Engineer: The target is a bacterial AraC-type arabinose-binding/dimerisation domain-containing protein: MLVELGKYKNLSEKDISEILMKEGFKRVYVWEDYPGSYYPEHSHEFYSAHIVLEGEIKIKTSEGEFVFRKGDRFDVEKGEIHSAKIGPKGCRYIVGEK

The starting design is a 94-residue minibinder: QAEIDEFYLRLLRRLDISDERLRRRFLDFAEESPGDERAVLQYLRFLYAALHAEENIETKKELIEEAEDEEEKEVYEEALEDFEEKLREFEENQ

Backbone model:
């Protein structure tokens, strides 16, 4: 799992979307989870990037547990098993898939 | 139009929603909500949570118990109550 902490903290949603498109992500969208949302262990058949705009999300992988907040990025590789738990202020994040 | 349908089908695949009735309900909702992508994605989020209802309820109860203060506890209690209400409405309309 690729992790970049704080790199996007002062960038607008539009700027972040443009960065992801330049990296080759063809569809970029905003996903919004309410407090206490939960995604059981799963994986995807594609690579995905996630950049947190508001709130926080806890991601558990075989490498450990990570909490991401505004400006943090985490990328999930094809086949990487992970689960997600949403914090008390919800979480809004930009998603790119390729 | 075909591009929009493909995006929603991709999201169903991302969330591993293979149940034909749920896929049909989602796509019908999307068709009835033209131009309101946010509402469509919010409905999809609920459908996913409903597929994992037991785990979602359990997780929210754990969060209520582990809450750091009363304000946080109340947020999770409201989230659980809201989810259970929406789940009941959803199951009644199957």
């Amino acid at each position: 799992m690729l992790v970049e902490l704080g790199k996007y903290k002062n960038l607008s949603e539009k700027d972040i979307s443009e960065i992801l498109m330049k990296e080759g992500f063809k569809r970029v969208y905003v996903w919004e989870d309410y407090p206490g949302s939960y995604y059981p262990e799963h994986s995807h058949e594609f690579y995905s990037a996630h950049i947190v705009l508001e709130g926080e999300i806890k991601i558990k992988t075989s490498e450990g547990e990570f909490v991401f907040r505004k400006g943090d990025r985490f990328d999930v590789e094809k086949g990487e098993i992970h689960s997600a738990k949403i914090g008390p202020k919800g979480c809004r994040y930009i998603v790119g898939e390729k | 139009q075909a591009e929009i349908d493909e995006f929603y089908l991709r999201l169903l695949r991302r969330l591993d929603i293979s149940d034909e009735r749920l896929r049909r309900r989602f796509l019908d909702f999307a068709e009835e909500s033209p131009g309101d992508e946010r509402a469509v994605l919010q409905y999809l989020r609920f459908l996913y949570a409903a597929l994992h209802a037991e785990e979602n309820i359990e997780t929210k109860k754990e969060l209520i118990e582990e809450a750091e203060d009363e304000e946080e506890k109340e947020v999770y209690e409201e989230a659980l109550e809201d989810f259970e209400e929406k789940l009941r409405e959803f199951e009644e309309n199957q």

Where do they meet?

Analyst: The binder's helices lie across target strands and loops bearing the aromatics Tyr29, Trp31, Tyr38 and Tyr39, along with the charged Arg27, Glu32, Asp33 and Glu97. All structures and outcomes here are computed predictions rather than measurements.

Engineer: In the binder, Phe7 rests against target Arg27 and Tyr29, and Leu44 against target Trp31. What is the net effect of F7E+L44F?

Analyst: A predicted loss in binding. Glu7 makes no lasting contact and Phe44 only grazes Trp31, so lost packing is the likely cause. The starting design remains the parent, the best so far, on which the next variant builds.

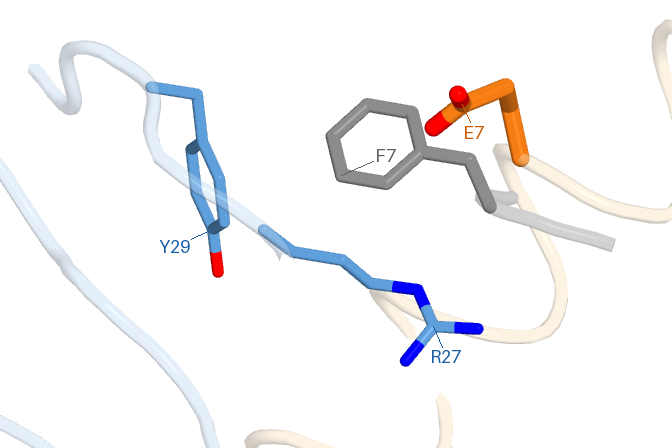
F7E near target Arg27 and Tyr29, with the old side chain gray, the new one orange and target residues blue. Each close-up shows one of several predicted models, with close polar atoms joined by dashes; the text counts only contacts that most of the models share.

Engineer: Binder Arg45 touches target Trp31, pairs with Asp33 and hydrogen-bonds to Ser37 and Tyr39. Binder Asn56 bonds to the target's Tyr38 backbone. Is binding gained or reduced with R45Y+N56F?

Analyst: Sharply reduced, in the prediction. The binder cannot be placed reliably, so its new contacts are unknown. Removing that polar network may be responsible.

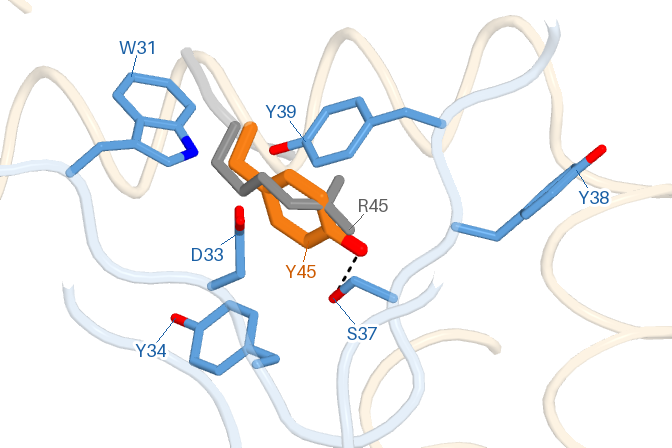
R45Y with target Trp31, Asp33, Ser37 and Tyr39.

Engineer: Arg10, in binder helix 1, only brushes target Glu97. Should R10W be considered a downgrade?

Analyst: No, a predicted upgrade, and it becomes the parent. Trp10 lies against target Arg27 and Glu97 and hydrogen-bonds to the latter. The indole probably suits this spot by offering a broad surface and a donor without putting positive charge beside Arg27.

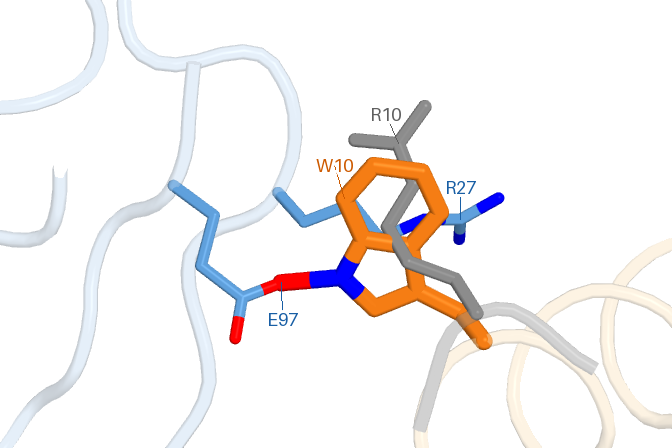
R10W with target Arg27 and Glu97.

Engineer: Binder Leu11 sits against target Tyr29 and Trp31, and binder Arg38 forms a salt bridge with target Glu32. If we make L11F+R38Y, do we lose affinity?

Analyst: Yes, predicted affinity falls steeply. Phe11 keeps both partners, while Tyr38 trades the salt bridge for a hydrogen bond to target Tyr34. Either the lost charge pair or the added bulk could be to blame.

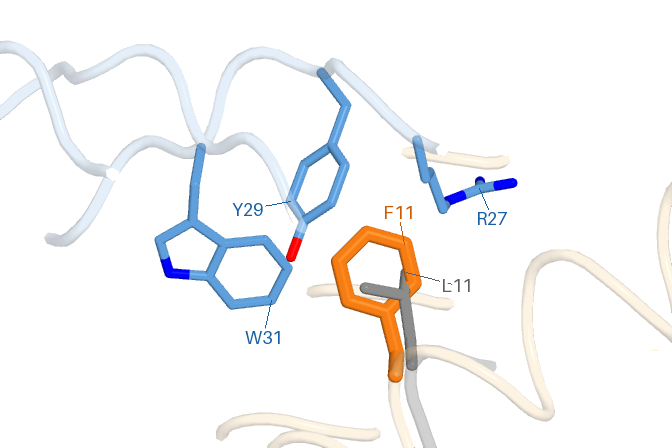
L11F with target Arg27, Tyr29 and Trp31.

Engineer: In binder helix 4, Glu55 touches target Tyr38 and Pro40, and Lys60 bonds to the target's Gly36 backbone. E55F+K60T: keep or toss?

Analyst: Toss; modelled binding is much worse. No dependable arrangement of the complex emerges, so contacts cannot explain why.

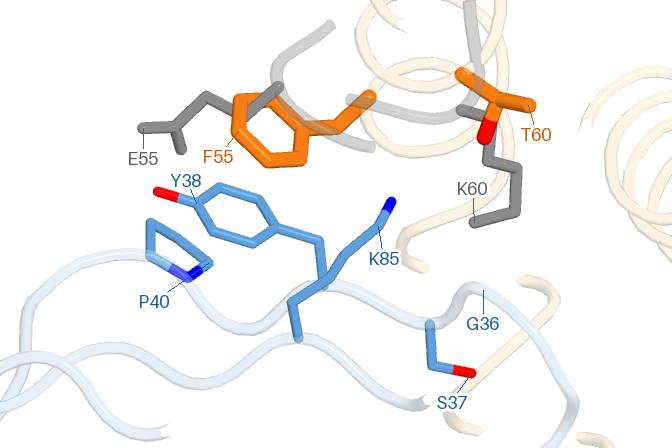
E55F+K60T with target Gly36, Tyr38 and Pro40.

Engineer: Binder Arg14 hydrogen-bonds to target Tyr29, leans on Phe46 and pairs with Glu97. Binder Leu63 covers target Gly36. Would R14Y+L63M help or hurt?

Analyst: It is predicted to hurt badly. Tyr14 meets target His44 and Phe46, and Met63 reaches target Lys85 as well as Gly36. That packing apparently cannot replace arginine's salt bridge and hydrogen bond.

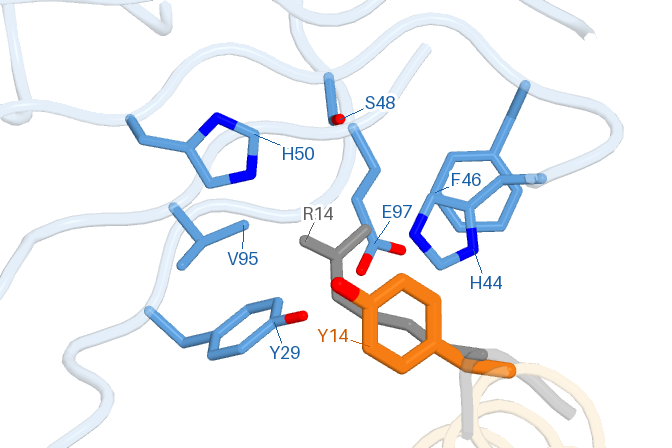
R14Y with target Tyr29, His44, Phe46 and Glu97.

Engineer: The parent's Arg14 and Arg38 pair with target Glu97 and Glu32, respectively. What is the net effect of R14M+R38K?

Analyst: A large computed loss. Met14 touches target Phe46 and makes a backbone hydrogen bond to target His44, while Lys38, though still positive, finds no stable partner. Losing both salt bridges is a plausible cause.

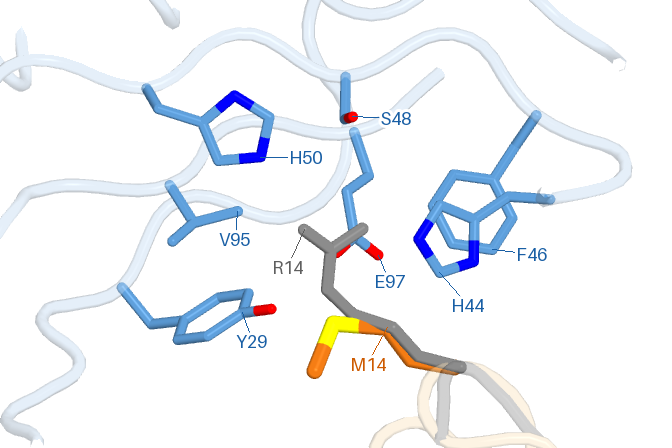
R14M with target Tyr29, His44, Phe46 and Glu97.

Engineer: Binder Phe7 contacts target Tyr29, and binder Leu63 contacts target Gly36. Is binding gained or reduced with F7L+L63Y?

Analyst: Predicted binding is greatly reduced. Leu7 still meets Tyr29, and Tyr63 keeps Gly36 while adding target Lys85, so the contacts leave this drop unexplained.

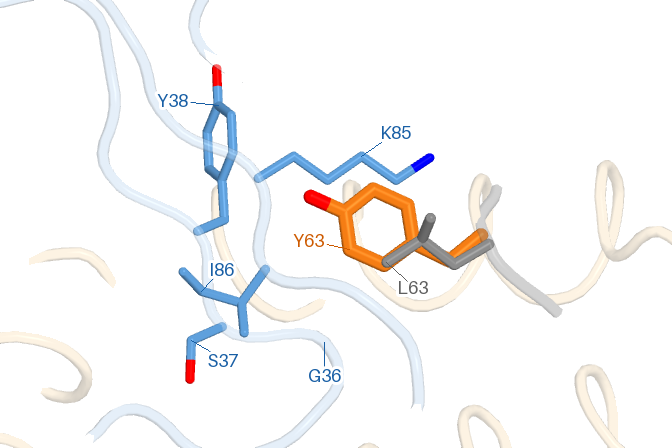
L63Y with target Gly36 and Lys85.

Engineer: His52, in a binder loop, rests on target Pro40. Is H52D a downgrade from the parent?

Analyst: Yes, a severe predicted downgrade. Asp52 still touches Pro40, but binder Tyr48 loses that proline and binder Trp10 loses its hydrogen bond to target Glu97. A small carboxylate is probably a poorer neighbor for proline's nonpolar ring than histidine is.

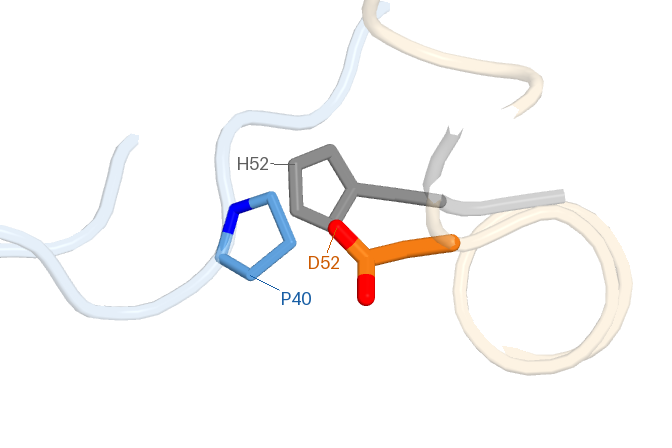
H52D with target Pro40.

Engineer: Binder Arg14 engages target Tyr29, Phe46 and Glu97, while Tyr76 in binder helix 5 spans target Gly36, Gly87 and Pro88. If we make R14K+Y76L, do we lose affinity?

Analyst: Yes, computed affinity falls. Lys14 preserves arginine's contacts, but Leu76 reaches only Pro88, and binder Leu63 and Val75 lose packing too. That suggests the missing ring matters, although lysine may share the blame.

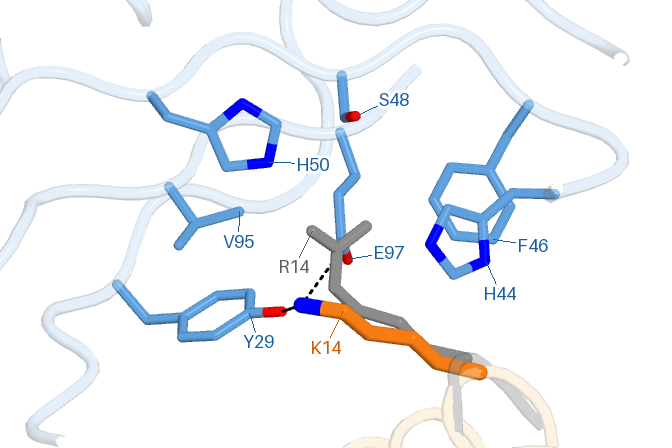
R14K with target Tyr29, Phe46 and Glu97.

Engineer: Binder Leu11 touches target Tyr29 and Trp31, and binder Thr59 touches target Tyr38 and Lys85. L11V+T59I: keep or toss?

Analyst: Toss; binding is expected to worsen. The shorter Val11 retains only Trp31, and Ile59 only Tyr38. Thinner packing at either site could account for it.

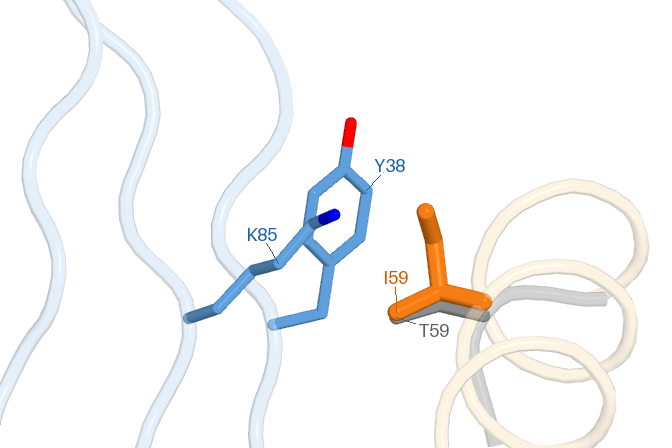
T59I with target Tyr38 and Lys85.

Engineer: In this parent, Arg45 lies against target Trp31 and Glu32, bonding to the latter's backbone, and Arg14 still pairs with target Glu97. Would R14H+R45L help or hurt?

Analyst: Hurt, by a wide predicted margin. His14 touches target Phe46 and hydrogen-bonds to Glu97 without a salt bridge, while Leu45 meets only target Tyr39. Both replacements probably lack the reach and charge that suit this partly acidic surface.

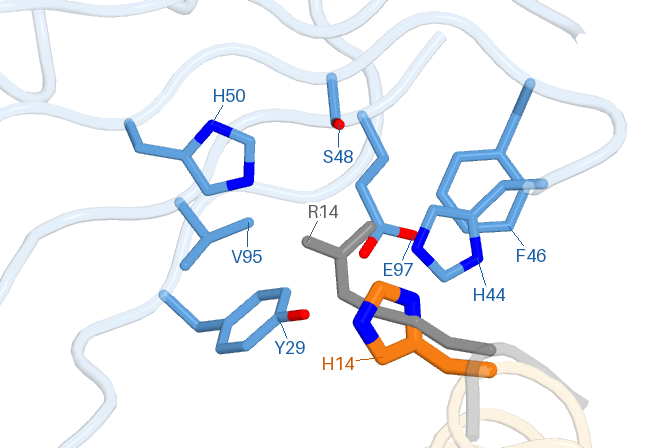
R14H with target Tyr29, Phe46 and Glu97.

Engineer: Binder Glu55 contacts target Tyr38 and Pro40, and binder Asn56 now hardly reaches Tyr38. What is the net effect of E55A+N56Q?

Analyst: A predicted gain, making this the parent. Ala55 keeps the Tyr38 contact, and Gln56 both rests on that tyrosine and bonds to its backbone. Glutamine's extra methylene may bring the amide within range, though removing the glutamate could also contribute.

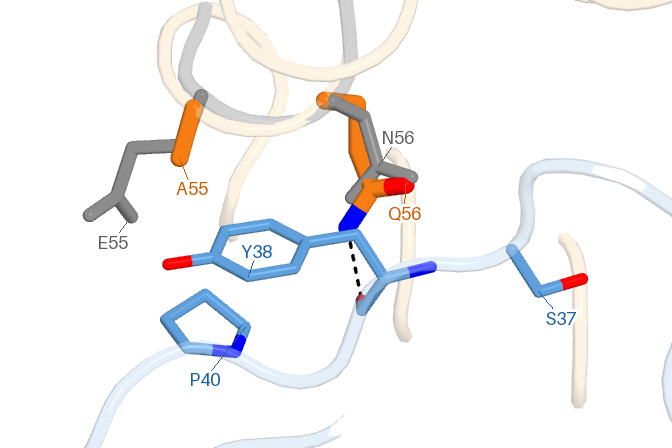
E55A+N56Q with target Ser37, Tyr38 and Pro40.

Engineer: Binder Gln1 has no lasting target contact, and binder Lys60 bonds to the target's Gly36 backbone. Is binding gained or reduced with Q1G+K60L?

Analyst: Gained, in the prediction, and both mutations carry forward. Gly1 makes no regular contact either, while Leu60 settles on Gly36. Binder Leu15 and Leu44 also regain target Trp31. Glycine leaves its backbone accessible, which may suit leucine packing, but the two mutations are not tested apart.

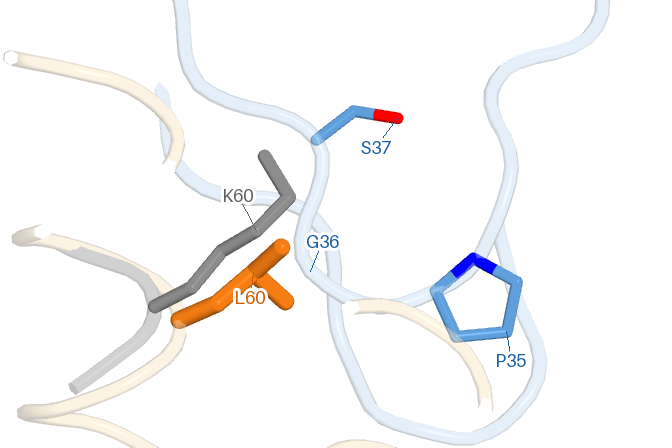
K60L with target Pro35, Gly36 and Ser37.

Engineer: Binder Trp10 now touches target Arg27, Phe46 and Glu97, and binder Val75 touches target Pro35 and Pro88. Should W10E+V75T count as a downgrade?

Analyst: Yes, a large one as modelled. Neither new residue holds a contact, and binder Leu11 loses target Tyr29 and Trp31. Glu10 lacks the ring and may be repelled by Glu97, while threonine's hydroxyl probably suits the prolines poorly.

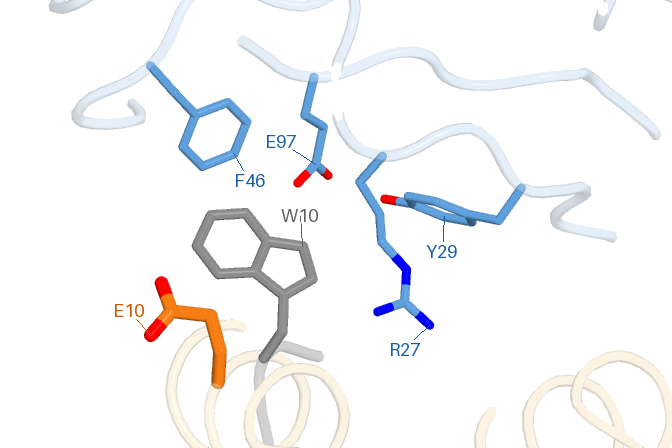
W10E with target Arg27, Phe46 and Glu97.

Engineer: Binder Gln56 lies on target Ser37 and bonds to the backbones of Gly36 and Tyr38, and binder Trp10 has the same three partners. If we revert both with W10R+Q56N, do we lose affinity?

Analyst: Yes, predicted affinity falls. Arg10 forms a salt bridge with target Glu97 but gives up the indole's packing, and Asn56 merely skims Ser37 and Tyr38. The new charge pair seems too little compensation.

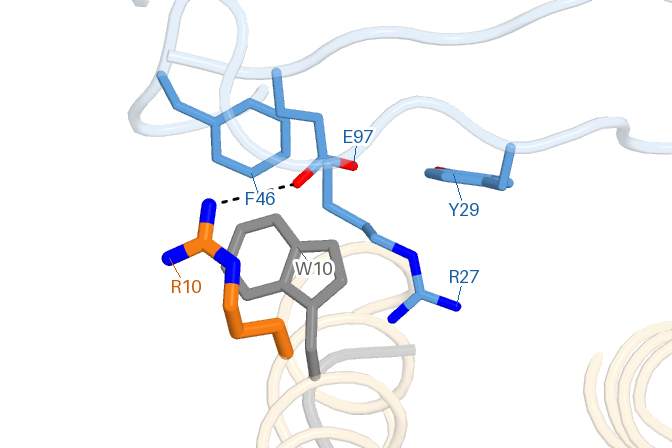
W10R with target Arg27, Phe46 and Glu97.

Engineer: Which design comes out best overall?

Analyst: The one carrying Q1G+R10W+E55A+N56Q+K60L, which has a confidently modelled interface and is predicted to bind far better than the start: GAEIDEFYLWLLRRLDISDERLRRRFLDFAEESPGDERAVLQYLRFLYAALHAEAQIETLKELIEEAEDEEEKEVYEEALEDFEEKLREFEENQ

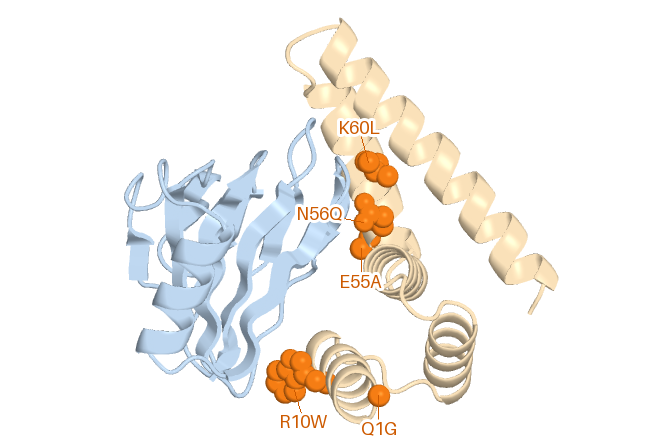
The final complex, with the target pale blue, the binder pale orange and side chains that differ from the start as orange spheres.

Engineer: What does this target want from a binder?

Analyst: In binder helix 1, the predictions favor tryptophan at 10 against target Arg27, Phe46 and Glu97, and a long positive side chain at 14 to pair with Glu97. Binder Phe7 and Leu11 cover target Tyr29, and several leucines gather around target Trp31. In helix 3, they favor arginines at 38 and 45, facing target Glu32 and Asp33.

Further along the binder, they favor histidine at 52 on target Pro40, a small residue at 55 beside a glutamine at 56 that reaches the target backbone, and leucine at 60 over target Gly36. Binder Val75 and Tyr76 supply nonpolar surface for target Pro35 and Pro88.

The predictions argue against acidic residues at binder positions 7, 10 and 52, against replacing the arginines at 14, 38 and 45, and against shrinking 11 or 76. Added aromatics are no general remedy, since only the one at 10 appears in an improved variant. Only R10W and H52D are tested alone, so the other preferences are inferred from paired mutations and modelled contacts.